The starting design is a 64-residue minibinder that lays two helices and their connecting loop against its target, a non-canonical purine NTP pyrophosphatase.

Target sequence: MKIIFITTNKHKFEEVRDILKDYPIELEQLSMEYEENHDSGIEEIAGAAARKLATEIGKPIVLEDTGLFFEAYNNFPGALPKFVFNTIGYKGIFKLLEGESRKAYFKTIAAYCEPNKEPVLFGGIMRGGITNKIYNKDKEAMPYDRIFIPENESKTISSMTLEEKNALSQRAESFKKFGNYIVKKIKETKD

Starting binder: MTDEERFEADKADMRERVRRLLSAGRHKFVVMRALELLVELLFGTPEERRRIKAEFDAYAGRFE

The predicted pose of the binder on its target:
């Protein structure tokens, strides 16, 4: 089944393609930007974007929104991890958490939508902690992957292979639920 | 009050108020501006901290 993954982030596309490699899904990246409601949580952001873009494109689509939630700051940055990183950087994040709990979690919402239908949402959570230094600074990685150690692990996400990351990540949990939904949908259509 | 004592008091006050703005569901740009001022205070000299705290009080007070 052909499904368009709307993302400008090549790392997210590569991760999701690997997560779905054994699913009956032909995933195509469409790199486009779209407006988001900054007053909403990641569920509402992903759902609203999926509904709008499925109709505009006229094809089945999937997209995701990922949040990062610090225990010490009432789940800030929430839906805005990229904006926060671009504003205060690693140094700002480390300073904010100095002397505070470093506990955090990632949450991803995958939103699947067919044209003129309501979106279906799939969530995943990865708990862990924020480090006090940058790991693998010179390696290409998403910025927070260099400073996040998953619960029960001893290294940052940036130190993991794609296979290791996809075995435990919130994105893997979210998109496996999506993949299973598509398998069930295909089976019901053939029956 | 020493500069160090003022810094610890202002830091604690600003952290708590940022947490309250978050709990109250204030617009993300309001929270982000308040948080930027907190980060600036954490890196600031004693003179800079006094200016930053005054700016924080004026800004955050509009939304509390």
């Amino acid at each position: 089944m052909k499904i368009i993954f709307i993302t400008t982030n090549k790392h997210k596309f590569e991760e999701v393609r690997d997560i779905l490699k054994d699913y009956p899904i032909e995933l195509e990246q469409l790199s486009m930007e779209y407006e988001e409601n900054h007053d909403s949580g990641i569920e509402e952001i992903a759902g609203a974007a999926a509904r709008k873009l499925a109709t505009e494109i006229g094809k089945p689509i999937v997209l995701e929104d990922t949040g990062l939630f610090f225990e010490a700051y009432n789940n800030f940055p929430g839906a805005l991890p990229k904006f926060v990183f671009n504003t205060i950087g690693y140094k700002g994040i480390f300073k904010l958490l100095e002397g505070e709990s470093r506990k955090a979690y990632f949450k991803t919402i995958a939103a699947y939508c067919e044209p003129n239908k309501e979106p279906v949402l799939f969530g995943g959570i990865m708990r862990g902690g924020i480090t006090n230094k940058i790991y693998n600074k010179d390696k290409e990685a998403m910025p927070y992957d260099r400073i996040f150690i998953p619960e029960n692990e001893s290294k940052t996400i940036s130190s993991m292979t794609l296979e290791e990351k996809n075995a435990l990540s919130q994105r893997a949990e979210s998109f496996k639920k999506f993949g299973n939904y598509i398998v069930k949908k295909i089976k019901e259509t053939k029956d | 009050m020493t500069d160090e004592e003022r810094f610890e008091a202002d830091k604690a006050d600003m952290r708590e108020r940022v947490r309250r703005l978050l709990s109250a569901g204030r617009h993300k740009f309001v929270v982000m501006r308040a948080l930027e001022l907190l980060v600036e205070l954490l890196f600031g000299t004693p003179e800079e901290r006094r200016r930053i705290k005054a700016e924080f009080d004026a800004y955050a007070g509009r939304f509390e």

Helix 1 makes mostly polar contacts, around target Y73, N74 and E100, while the loop reaches target D39. Helix 2 covers a largely hydrophobic surface that includes target F76, F83, V84 and L96. All structures here, and all verdicts on whether binding rises, falls or holds, come from computation rather than measurement. Each trial makes one or more swaps in the current lead, the best design so far.

## Trial 1: H27Y

Binder H27, in the loop, rests against target D39 and hydrogen-bonds to it. Does H27Y reduce how well the binder holds on?

Prediction: Yes, the modelled hold is reduced. The variant cannot be placed reliably on the target, so its contacts are unknown. The larger ring may fit this loop position poorly.

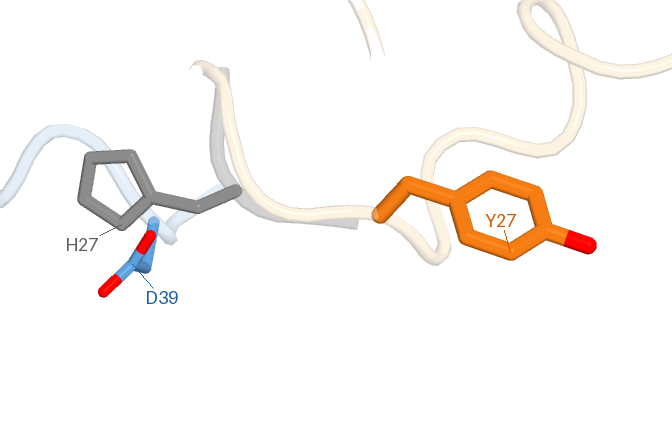
H27Y overlaid on the earlier pose near target D39, with the old side chain gray, the new one orange and target residues blue. Throughout, dashed lines are the polar contacts of just the one model drawn; the discussion ignores those that don't recur across predictions.

## Trial 2: R19M

Binder R19, on helix 1, forms a salt bridge with target E100 and hydrogen bonds with target N74 and the backbone of A72. What verdict would you give R19M?

Prediction: Unfavourable; computed binding goes down. No dependable pose emerges, but methionine lacks arginine's charge and side-chain hydrogen-bond donors, which probably matter at this polar patch.

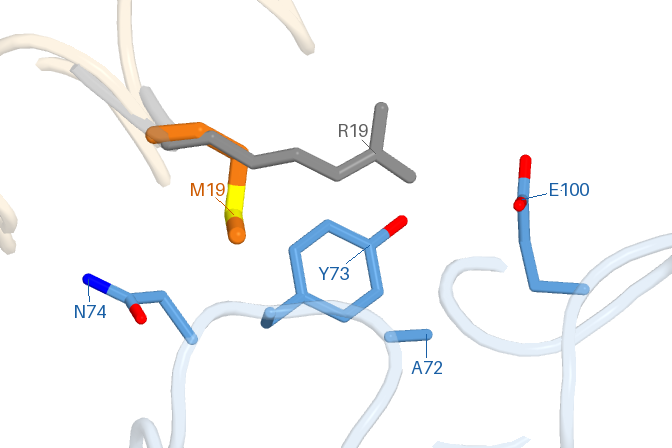
R19M beside target A72, Y73, N74 and E100.

## Trial 3: M32L

Binder M32, on helix 2, lies against target F76, F83, V84 and T87. How would binding shift with M32L?

Prediction: It would probably not shift, and the swap is not kept. Leucine only grazes target V84 and T87, which suggests that methionine's broader packing is dispensable.

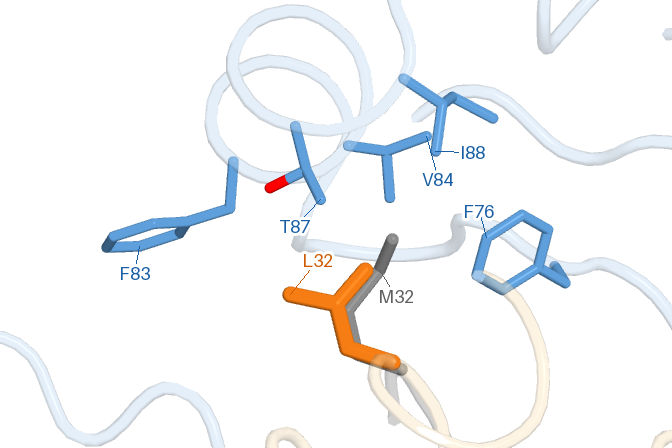
M32L among target F76, F83, V84 and T87.

## Trial 4: M32V/L35I/L38Y

Along helix 2, binder M32 covers the patch around target F83, binder L35 meets target F76 and L96, and binder L38 also touches that leucine. Does M32V/L35I/L38Y impair binding?

Prediction: Yes, binding is expected to suffer, and the binder's placement is uncertain. Valine and isoleucine branch near the backbone and suit helices less well, while tyrosine adds bulk, but no single swap can be blamed.

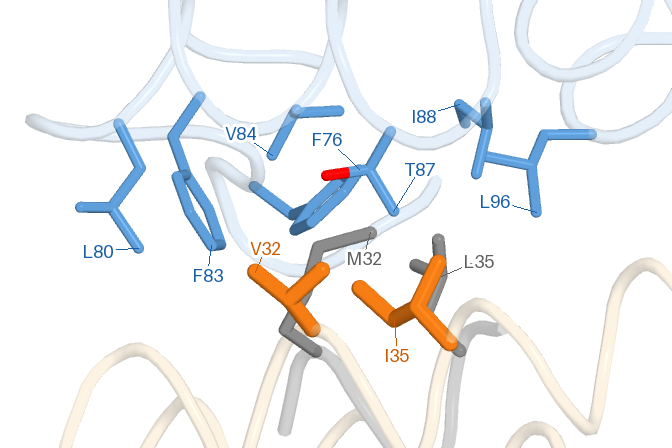
M32V and L35I with target F76, F83, V84, T87 and L96.

## Trial 5: L22F/H27K/V31E

Binder L22, on helix 1, nestles against target Y73, N74 and F76. Binder H27 bonds to target D39, and V31 on helix 2 has no steady partner. Is L22F/H27K/V31E an improvement or a regression over the current lead?

Prediction: A large regression, with no trustworthy pose. Phenylalanine may crowd the leucine's site, or glutamate may bring an unpaired charge too near the hydrophobic face.

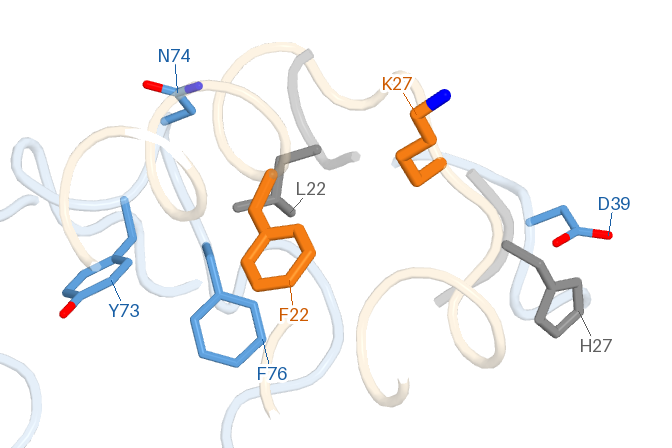
L22F and H27K overlaid on the earlier pose, with target D39, Y73, N74 and F76.

## Trial 6: R15E/R19M/L22A

On helix 1, binder R15 and R19 both pair with target E100, while binder L22 sits against target Y73, N74 and F76. Does R15E/R19M/L22A render the binder less effective?

Prediction: Yes, far less effective in the model, which finds no convincing placement. A plausible cause is that the salt bridges give way to repulsion from target E100, while alanine offers little to pack with.

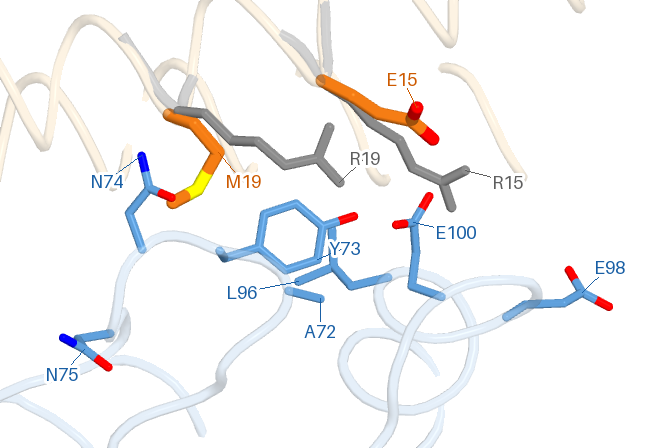
R15E and R19M overlaid on the earlier pose, with target A72, Y73, N74 and E100.

## Trial 7: S23Q/L35K/F43H

Binder S23, on helix 1, hydrogen-bonds to target N74. On helix 2, L35 touches target F76 and L96, and binder F43 leans on target K91 and K95. Does S23Q/L35K/F43H loosen the binder's hold?

Prediction: Yes, the computed hold is much weaker, and the pose is unresolved. Burying lysine's charge among hydrophobic residues is a likely cost, though the other swaps may contribute.

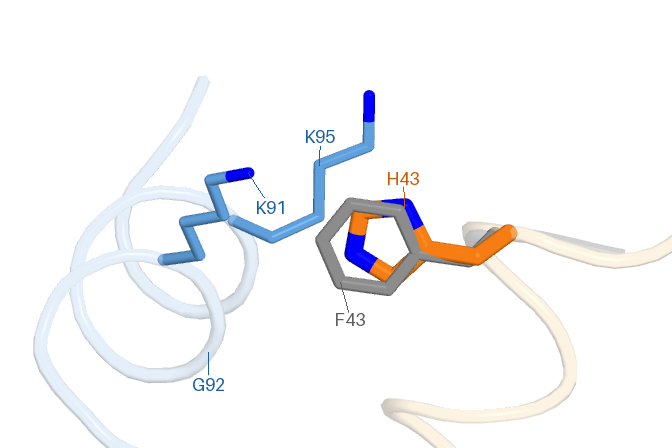
F43H overlaid on the earlier pose, with target K91, G92 and K95.

## Trial 8: K28F

Binder K28, at the start of helix 2, hydrogen-bonds to the backbone of target H38 and lies along target H38, D39 and L80. What is your verdict on K28F?

Prediction: Very favourable; modelled binding rises sharply, and this variant becomes the current lead. The new ring settles against target F76, P77, L80, F83 and V84. Covering this hydrophobic cluster apparently repays the lost hydrogen bond with plenty to spare.

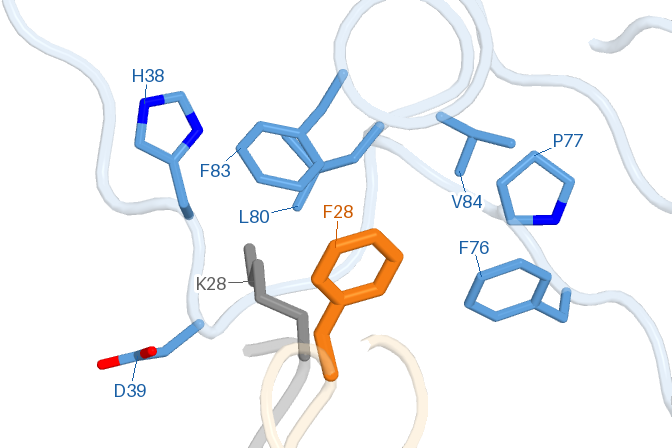
K28F with target H38, D39, F76, P77, L80, F83 and V84.

## Trial 9: R15K

Besides its salt bridge with target E100, binder R15 hydrogen-bonds to target Y73 and to the target backbone at K95, L96 and E98. How would binding shift if the binder took on R15K?

Prediction: It would probably strengthen, so R15K joins K28F in the current lead. Lysine keeps the salt bridge and the bond to target E98 but gives up the other hydrogen bonds, and binder F28 loses touch with target P77. These contacts do not explain the gain.

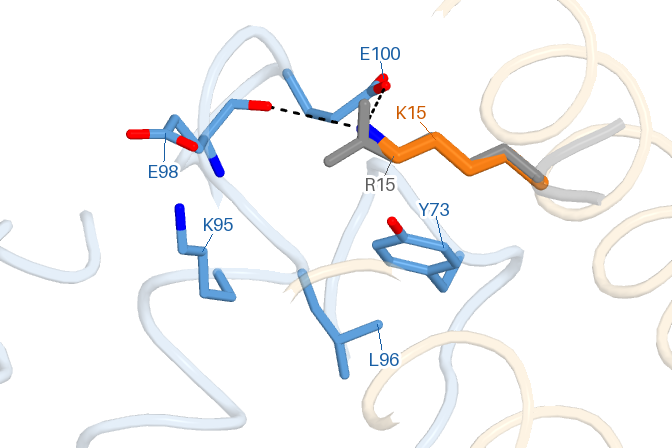
R15K near target Y73, K95, L96, E98 and E100.

## Trial 10: F28V

Binder F28 now rests on target F76, L80, F83 and V84. Does F28V impair binding?

Prediction: Yes, predicted binding is severely impaired. Valine reaches only target H38 and L80, and binder K15, V31 and L42 lose packing too. Hydrophobic character alone seems insufficient without the reach to cover the cluster.

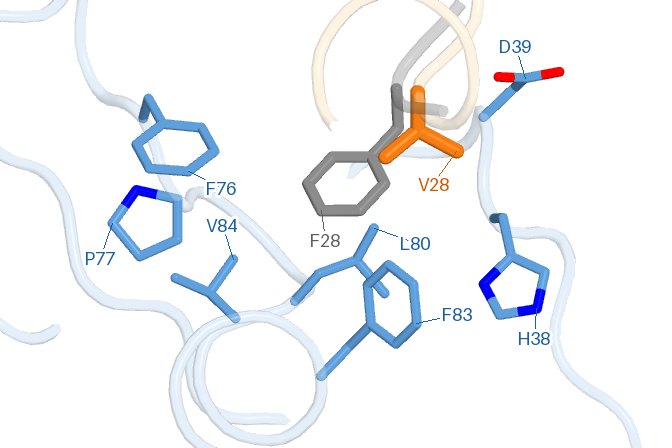
F28V with target H38, F76, L80, F83 and V84.

## Trial 11: S23Q/H27N/F28Y

Binder S23 bonds to target N74, binder H27 to target D39, and binder F28 covers the hydrophobic cluster. Is S23Q/H27N/F28Y a step forward or back from the current lead?

Prediction: A large step back. Binder Q23 merely brushes target N74, while the new asparagine retains a hydrogen bond to target D39. Binder Y28 preserves the ring's packing and bonds to that aspartate through its backbone, but binder L22, V31 and V39 each lose some packing. Tyrosine's hydroxyl may sit badly in the cluster, or serine's lost bond may matter; the trial cannot separate these.

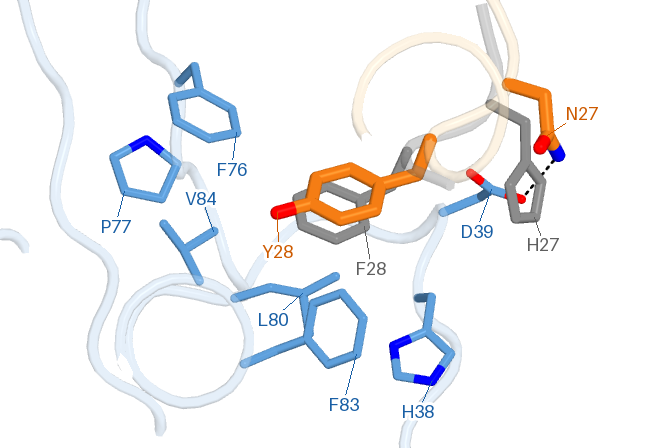
F28Y and H27N with target D39, F76, L80, F83 and V84.

## Trial 12: L38R

Binder L38, on helix 2, makes a hydrophobic contact with target L96. Does L38R make the binder less effective?

Prediction: Yes, it is expected to be far less effective. Arginine gains a hydrogen bond to target Y73 and a salt bridge with target E100, but leaves target L96. Binder V39 and L42 also lose packing, and binder K15 loses its bond to target E98. The new polar links probably cannot make up for what they displace.

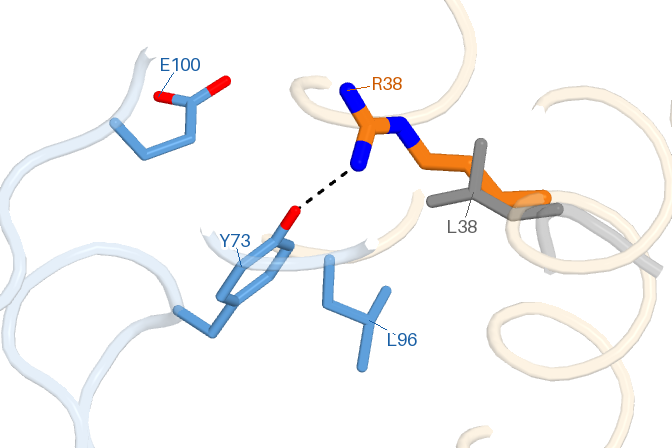
L38R beside target Y73, L96 and E100.

## Trial 13: M32L/L35Y/F43N

Binder M32 and L35 share the surface around target F76, and binder F43 lies on target K91 and K95. Does M32L/L35Y/F43N reduce the binder's grip?

Prediction: Yes, the modelled grip is greatly reduced, and no pose is credible. Since M32L alone is neutral in the starting design, suspicion falls on crowding by tyrosine or on losing the ring of binder F43.

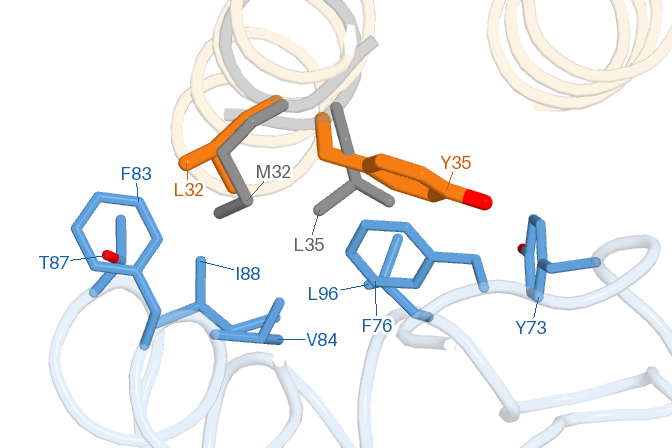
M32L and L35Y with target Y73, F76, F83, T87 and L96.

## Trial 14: L22Y

Binder L22 touches target Y73, N74 and F76. How would you judge L22Y for binding?

Prediction: Unfavourable; computed binding falls. Tyrosine meets target N74, N75 and F76 but leaves target Y73. Binder F28 slips off target V84 while gaining a backbone bond to target D39. The bulkier residue may nudge the binder out of its best fit.

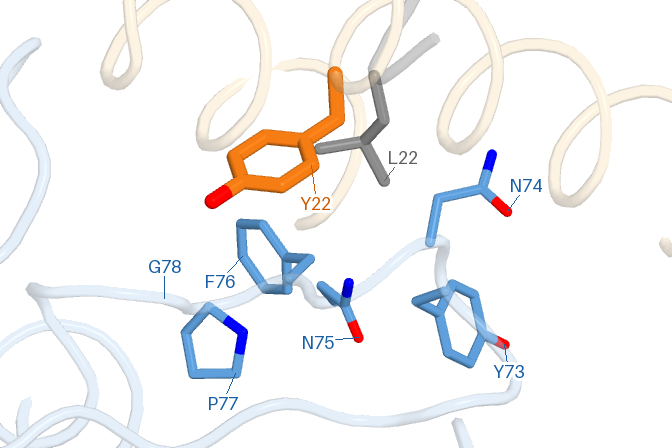
L22Y against target Y73, N74, N75 and F76.

## Trial 15: R19L/L22I/F28A

Binder R19 pairs with target E100, binder L22 rests on the target loop around N74, and binder F28 spans the hydrophobic cluster. Which way would binding move with R19L/L22I/F28A?

Prediction: It would likely weaken. Binder L19 touches target Y73 and N74 with no salt bridge, binder I22 reaches only target F76, and binder A28 offers just a backbone bond to target D39. Lost charge and packing are plausible causes, though the contacts do not explain why the drop is milder than with F28V.

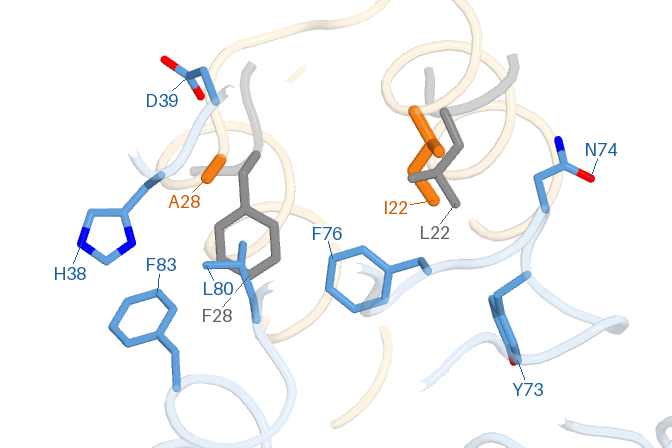
F28A and L22I with target D39, Y73, N74, F76, L80 and F83.

## Trial 16: H27S/M32H/L35V

Binder H27 bonds to target D39, binder M32 lies on target F76, F83, V84 and T87, and binder L35 meets target F76 and L96. Does H27S/M32H/L35V impair binding?

Prediction: No, it improves predicted binding, and all three swaps enter the current lead. Serine scarcely reaches target D39, which now bonds to the backbone of binder F28. Histidine rests on target F83 and T87 and hydrogen-bonds to the threonine, while valine keeps leucine's partners. Binder K15 and R19 gain packing against target Y73, although binder E36 and L42 each lose some. Histidine's polar bond may help, but no swap can be credited alone.

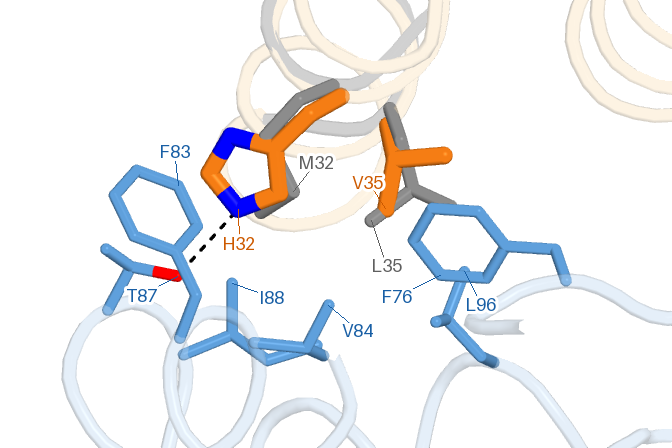
M32H and L35V with target F76, F83, V84, T87 and L96.

## The resulting design

The best design overall carries R15K/H27S/K28F/M32H/L35V. It is predicted to bind far better than the start, and its interface is modelled with confidence.

Final binder: MTDEERFEADKADMKERVRRLLSAGRSFFVVHRAVELLVELLFGTPEERRRIKAEFDAYAGRFE

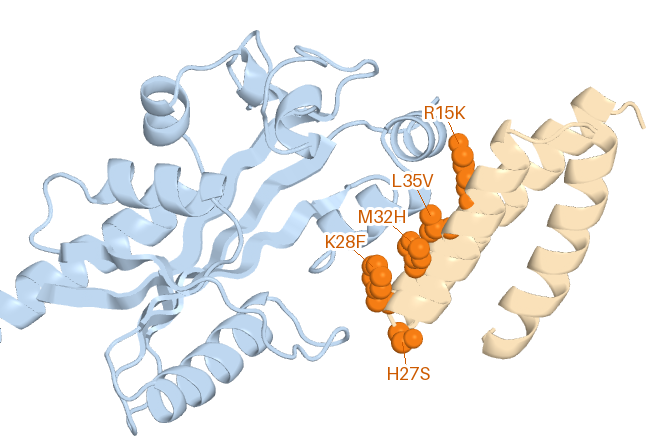
The whole final complex, with the target pale blue, the binder pale orange and side chains that differ from the start as orange spheres.

Above all, the predictions favor phenylalanine at binder position 28, covering target F76, P77, L80, F83 and V84; lysine and valine fare much worse there. Further along helix 2, they favor compact hydrophobic residues at 35 and 38 against target L96. Position 32 is more accommodating, accepting methionine, leucine or, alongside other swaps, a histidine that bonds to target T87. Binder V39, L42 and F43 extend the packing, although none is tested alone.

On helix 1, the predictions favor positive charges facing target E100, with lysine at binder position 15 and arginine at 19, followed by leucine at 22. The best design also keeps serine at 23, bonded to target N74, and manages without a side-chain hydrogen bond from loop position 27.

The swaps to avoid on single-change evidence include tyrosine at binder position 22 or 27, methionine at 19 and arginine at 38. Combined swaps also cast doubt on an acid at 15 and on charged or bulky residues at 35. On this target, a new salt bridge appears to be a poor trade for established hydrophobic packing.